The target is a nucleotidyltransferase domain-containing protein from Euryarchaeota: MRAKVLEKEEVLQKIGEVLSGFEEIDIGYVFGSFLKGEFEDIDVALLVSKSPSPYESMKFAMKVGREVERTLKYSFEIDVKILNSSPTYFQYEVIKNGKVVFCKDETKRIRYEAKVLSNYLDYKDTLDWIDKKLLARV

The starting design is a 63-residue minibinder: QSFKDLSFEQLEKLLRSSPAFALAIRKYEKRGANDPKYKEGLQDFVFEVAKNSKRLREIIEKQ

A model of the two together, with the target as the first chain:
Amino acid sequence: MRAKVLEKEEVLQKIGEVLSGFEEIDIGYVFGSFLKGEFEDIDVALLVSKSPSPYESMKFAMKVGREVERTLKYSFEIDVKILNSSPTYFQYEVIKNGKVVFCKDETKRIRYEAKVLSNYLDYKDTLDWIDKKLLARV
Amino acid sequence: QSFKDLSFEQLEKLLRSSPAFALAIRKYEKRGANDPKYKEGLQDFVFEVAKNSKRLREIIEKQ
Repeated sequence: MRAKVLEKEEVLQKIGEVLSGFEEIDIGYVFGSFLKGEFEDIDVALLVSKSPSPYESMKFAMKVGREVERTLKYSFEIDVKILNSSPTYFQYEVIKNGKVVFCKDETKRIRYEAKVLSNYLDYKDTLDWIDKKLLARV
Repeated sequence: QSFKDLSFEQLEKLLRSSPAFALAIRKYEKRGANDPKYKEGLQDFVFEVAKNSKRLREIIEKQ
């Protein structure tokens, strides 16, 4: 019964502290079932300062995951994903539904999230709703 | 109307008409209301969205 040892907010804080020890990480999110009260796994998404190759992404994700698991005393399975190479849809879902647990610089976070949402907007034709509102103003 | 002539309030109102952006705007608004350190976060976010969205600029420029 891994989740019963630590409260959710304490777990999120400890994850943020671990992530702050990695110079490569600009932003860390927790998302998925843990936030919904489903405590089998913790999903972590990372924005890193330089887009890594697929191999380097896997190695870095594993390294971060091992350090988080160790700090949480192996109470949770940690799945780490790198946002830089992820599809826009996934990046949008993470920033929409996830909780920020580490942020190096708030300006970098604002720029990143604004870019993801702008790309998502252009992709999903969400502007049709805005366009209708502009016409109503005329 | 030129895109660069729109105020923060005009851009915010336009973006709030979208459920996706409305959710994000409320998040930044609440954060700024709760912590003075982040007071300008909502404004910075709104202008960054407008700066990055080619389609939003095109729609505004057609007005």

The site is mainly helical. Along the target's stretch from Glu106 to Asp122, charged side chains surround a nonpolar strip of Ile110, Ala114, Leu117 and Leu121, and a loop bearing Asp125, Leu127 and Trp129 follows. The binder meets it chiefly with helices 2 and 3 and the start of helix 4. Below, residues numbered up to 63 are the binder's, and higher numbers are the target's. All structures and binding outcomes here come from computer prediction, with no laboratory measurement.

What happens when p.Phe21Tyr and p.Ala24Tyr in helix 2 join p.Asp44Glu in helix 3? Predicted binding is stronger, and this variant becomes the current lead. Ala24 only grazed Leu117, whereas Tyr24 packs against it and hydrogen-bonds to Glu113. The longer Glu44 keeps Ile110, reaches Thr107 and forms a salt bridge with Arg111. Tyr21 holds Leu121 but gives up Leu117. Better reach plausibly helps, though the pose also shifts, costing Tyr28 its hydrogen bond to Glu113, and no substitution can take sole credit.

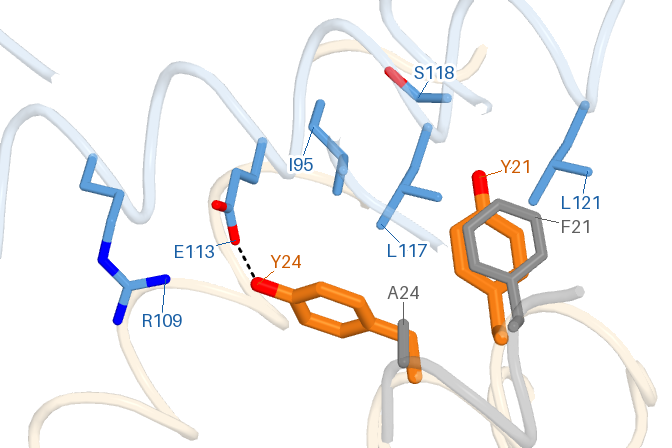
Substitutions p.Phe21Tyr and p.Ala24Tyr near Glu113, Leu117 and Leu121, with old side chains gray, new ones orange and target residues blue. In every panel, a dashed line is a polar contact in that particular model; the discussion ignores those that don't recur across predictions.

How does the lead respond to p.Glu48Asp in helix 3 with p.Ser53Ala in the following loop? Predicted binding is far weaker, and no reliable pose emerges. Glu48 lay against Arg111 and Ala114, and Ser53 hydrogen-bonded to Asp122. Aspartate is shorter and alanine has no hydroxyl, so either could matter.

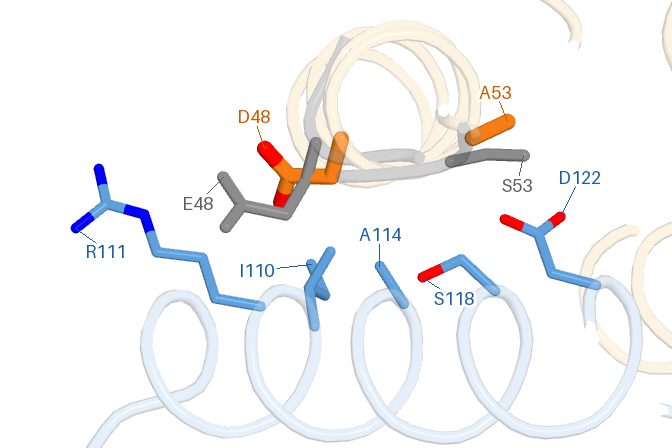
Substitutions p.Glu48Asp and p.Ser53Ala, laid onto the lead's pose, near Arg111, Ala114 and Asp122.

What about p.Tyr21Phe with p.Asn52His, at the end of helix 3? The modelled interface deteriorates sharply, leaving the binder's placement uncertain. Tyr21 packed on Leu121, while Asn52 only brushed Lys115, Ser118 and Asp122. These contacts do not reveal whether the lost hydroxyl or the added ring is responsible.

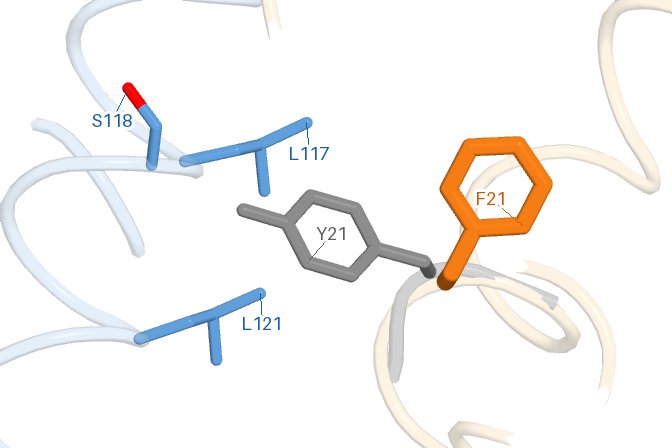
Substitution p.Tyr21Phe, laid onto the lead's pose, near Leu117, Ser118 and Leu121.

Where do p.Tyr24Asn, p.Glu48Trp and p.Ser53Asn take the design? It is predicted to bind much more weakly, without a trustworthy pose. The ring that met Glu113 and Leu117 is gone, a bulky indole replaces the glutamate beside Arg111, and the serine bonded to Asp122 is enlarged. Any of these might disturb the fit.

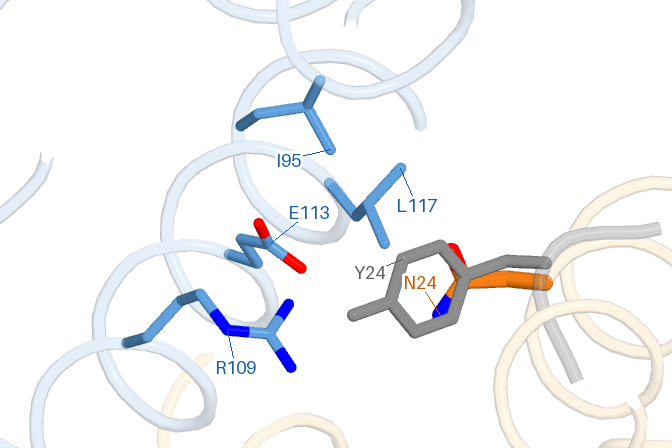
Substitution p.Tyr24Asn, laid onto the lead's pose, near Glu113 and Leu117.

How do p.Arg31Gln in helix 2, p.Ser53Lys in the loop and p.Lys54Asn in helix 4 fare? Together they are predicted to weaken binding greatly, and the pose is unresolved. Arg31 paired with Glu106, although it lay near the like-charged Arg109, and the Lys54 backbone bonded to Asp122. Alanine, asparagine and lysine at 53 have now all accompanied large losses, suggesting that Asp122 suits a small hydroxyl there.

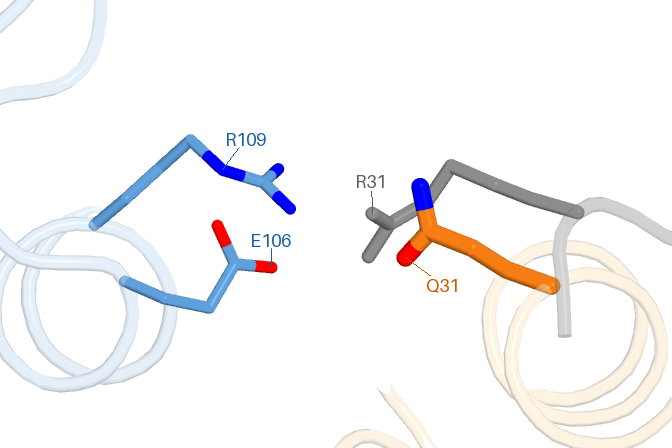
Substitution p.Arg31Gln, laid onto the lead's pose, near Glu106 and Arg109.

What follows from p.Ala20Leu in helix 2, together with p.Tyr21Phe and p.Lys54Arg? Predicted binding is much weaker, with no dependable placement. Ala20 and Tyr21 both rested on Leu121, where leucine could cause crowding. Lys54 bonded through its backbone, which arginine shares. The recurrence of Phe21 raises suspicion without settling the cause.

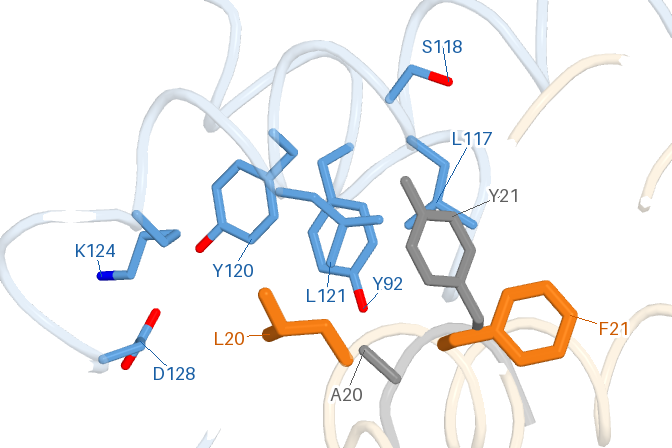
Substitutions p.Ala20Leu and p.Tyr21Phe near Leu117, Tyr120 and Leu121.

What does p.Arg55His, early in helix 4, do alone? The modelled interface deteriorates. Both residues pack on Asp122 and bond to it through the backbone, so the contacts give no explanation. A mostly neutral histidine may suit this acidic patch less well.

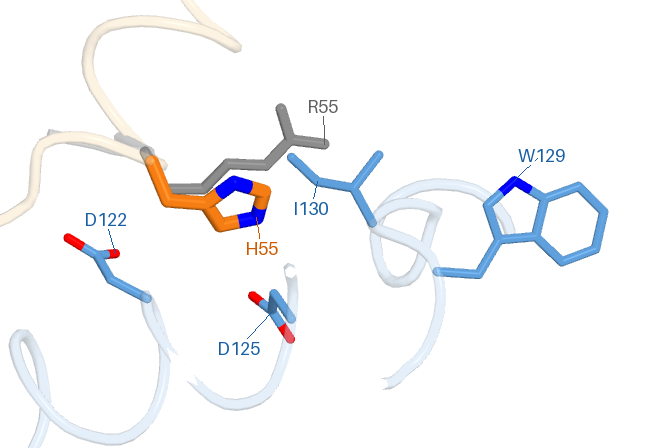
Substitution p.Arg55His near Asp122 and Asp125.

And p.Arg55Lys at the same position? This variant is predicted to bind more tightly and becomes the current lead. The contacts with Asp122 are again unchanged. Lysine retains a positive charge near the target's aspartates, but why it surpasses arginine is unclear.

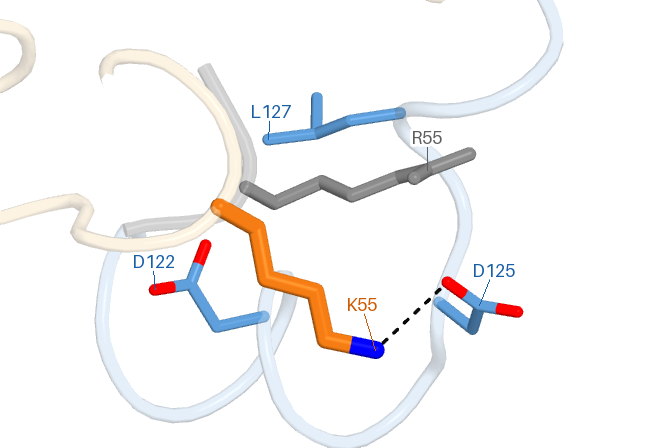
Substitution p.Arg55Lys near Asp122, Asp125 and Leu127, with the old binder laid onto the new pose.

What comes of p.Leu14Ile in helix 1 with p.Pro19Phe in helix 2? The pair is predicted to weaken binding severely, and no convincing pose remains. Neither original residue touches the target consistently in the lead, so lost contacts cannot account for this. The binder's own fold may be affected.

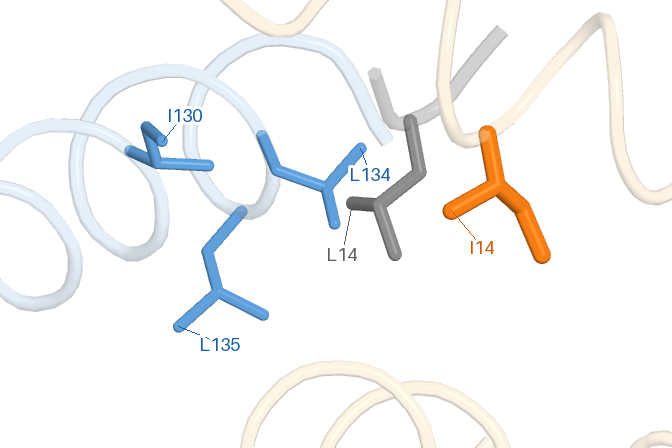
Substitution p.Leu14Ile near Ile130, Leu134 and Leu135.

How does helix 2 take p.Tyr24Gly with p.Tyr28Phe? Predicted binding is far weaker, and the docking is uncertain. Tyr24 covered Ile95, Glu113 and Leu117 and hydrogen-bonded to Glu113, while Tyr28 packed on Ile110. Phenylalanine keeps a ring, but glycine removes the whole side chain and tends to loosen helices, making it the likelier cause.

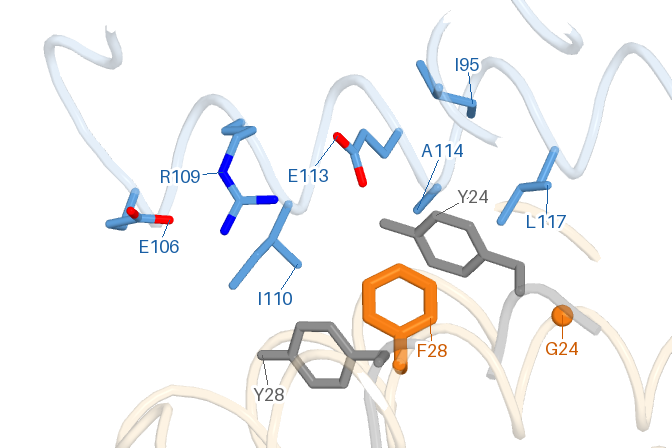
Substitutions p.Tyr24Gly and p.Tyr28Phe near Ile95, Ile110, Glu113 and Leu117.

What happens farther along that helix with p.Arg31Glu and p.Gly32Tyr? The modelled interface improves, and both pass into the current lead. Reversing the charge at 31 trades a salt bridge with Glu106 for one with Arg109, formerly a like-charged neighbor. Where Gly32 made no steady contact, Tyr32 packs on Glu106 and hydrogen-bonds to both Glu106 and Arg109. The pair appears to complement both charges, although Lys27 loses a bond to the Lys96 backbone.

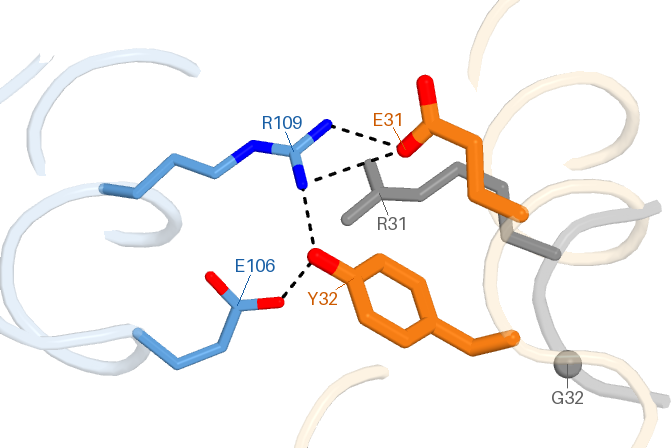
Substitutions p.Arg31Glu and p.Gly32Tyr near Glu106 and Arg109.

What does p.Lys55His do in this setting? It is predicted to bind more weakly. Lys55 packed on Asp122, and histidine keeps that contact while adding a backbone bond to it and packing on Asp125. The extra contacts do not explain a loss, but reduced positive charge would fit both histidine variants.

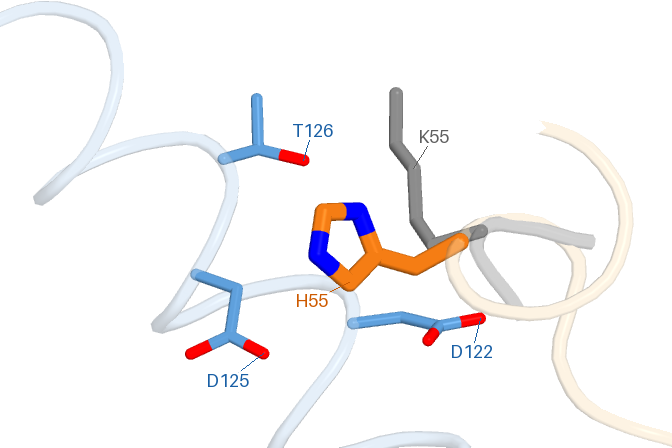
Substitution p.Lys55His near Asp122, Asp125 and Thr126.

How about p.Glu31Gln with p.Glu48Asp? Predicted binding is essentially unchanged, and the lead stays. Gln31 loses the Arg109 salt bridge and Asp48 withdraws from Arg111 and Ala114, while new contacts elsewhere, including Tyr21 on Leu127 and Leu23 on Lys96, may compensate. The bridge therefore seems dispensable, and tolerance of Asp48 here points toward Ala53 in the earlier pairing.

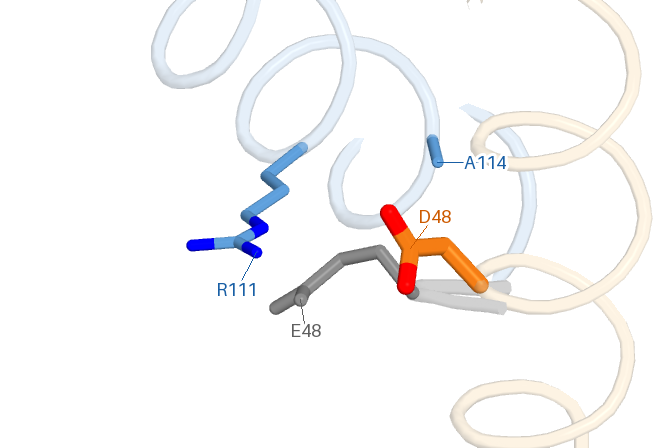
Substitution p.Glu48Asp near Arg111 and Ala114.

What results from p.Tyr21Phe and p.Tyr28Arg, plus p.Ile59Thr in helix 4? Predicted binding is weaker. Position 21 exchanges Leu121 and Trp129 for Leu117. Arg28 abandons the packing on Ile110 and puts a positive charge near Arg109, and the smaller, polar Thr59 loses isoleucine's contact with Trp129. Repulsion and lost nonpolar packing probably outweigh new contacts from Leu6 and Gln10 to Val138.

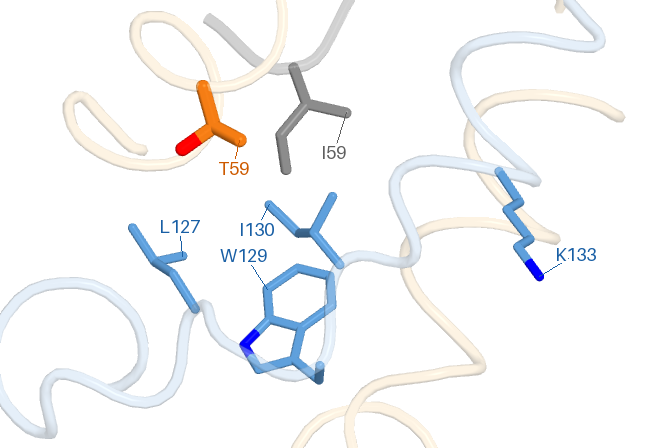
Substitution p.Ile59Thr near Leu127, Trp129 and Ile130.

What if p.Glu48Asp is paired with p.Lys55Leu? The modelled interface deteriorates. Asp48 again scarcely reaches Arg111 and Ala114, and Glu44 loses its salt bridge to Arg111. Leu55 packs on Asp125 and Trp129 instead of Asp122, to which its backbone bonds. As Asp48 was tolerated before, removing the charge at 55 is the likelier cause.

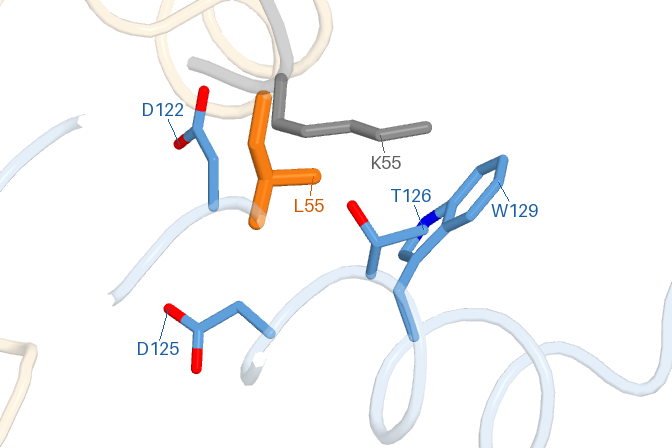
Substitution p.Lys55Leu near Asp122, Asp125 and Trp129.

How does p.Ala20Val combine with p.Gly41Met and p.Glu48Val in helix 3? The variant is predicted to bind more tightly and becomes the current lead. Val20 stays on Leu121. Met41 packs on Glu106 and Ile110, where glycine hardly made contact, and Val48 adds Lys115 to Arg111 and Ala114. Tyr28 takes over the Glu113 hydrogen bond from Tyr24, and Lys55 forms a salt bridge with Asp125. Fuller nonpolar packing is a reasonable explanation, though the three contributions cannot be separated.

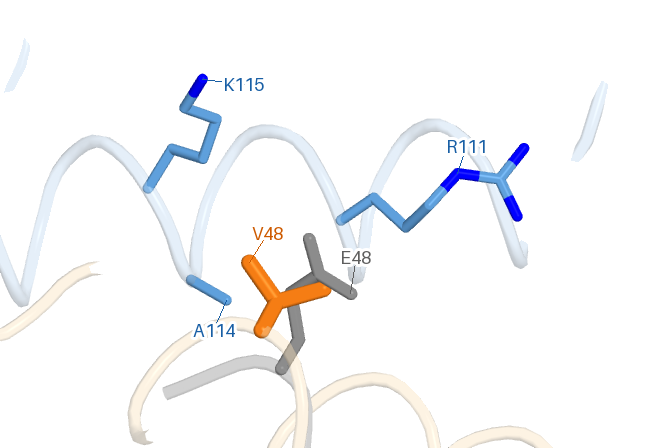
Substitution p.Glu48Val near Arg111, Ala114 and Lys115.

This variant is the best overall, with a confidently modelled interface and predicted binding far stronger than at the start. It carries p.Ala20Val, p.Phe21Tyr, p.Ala24Tyr, p.Arg31Glu, p.Gly32Tyr, p.Gly41Met, p.Asp44Glu, p.Glu48Val and p.Arg55Lys.

Its sequence is: QSFKDLSFEQLEKLLRSSPVYALYIRKYEKEYANDPKYKEMLQEFVFVVAKNSKKLREIIEKQ

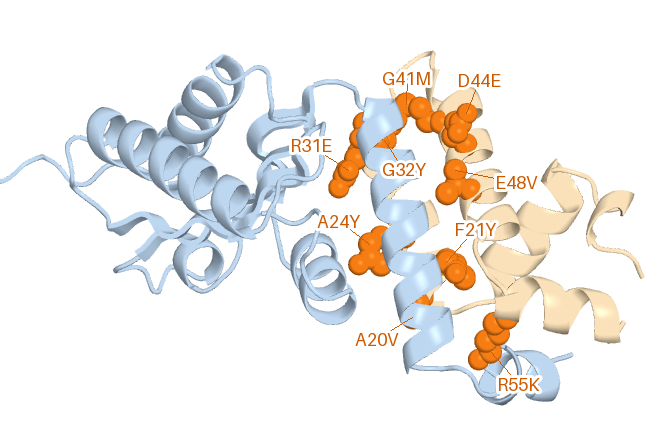
The final complex, with the target pale blue, the binder pale orange and side chains that differ from the start as orange spheres.

For this target, the predictions favor covering the strip from Ile110 to Leu121 with aromatic side chains at binder positions 21, 24, 28 and 45, methionine at 41, and compact nonpolar ones at 20, 48 and 49. Around it they favor polar partners: Tyr32 for Glu106 and Arg109, Tyr28 for Glu113, Glu44 for Arg111, Asn52 for Ser118 and Asn119, Ser53 for Asp122, and Lys55 for Asp122 and Asp125. Glu31 suits Arg109 but appears optional.

The predictions disfavor histidine at 55 and, on evidence from combined substitutions only, leucine there, replacing Ser53, shrinking Tyr24, returning to Phe21 or placing arginine at 28. They also counsel caution at Leu14 and Pro19, which may matter without steadily touching the target.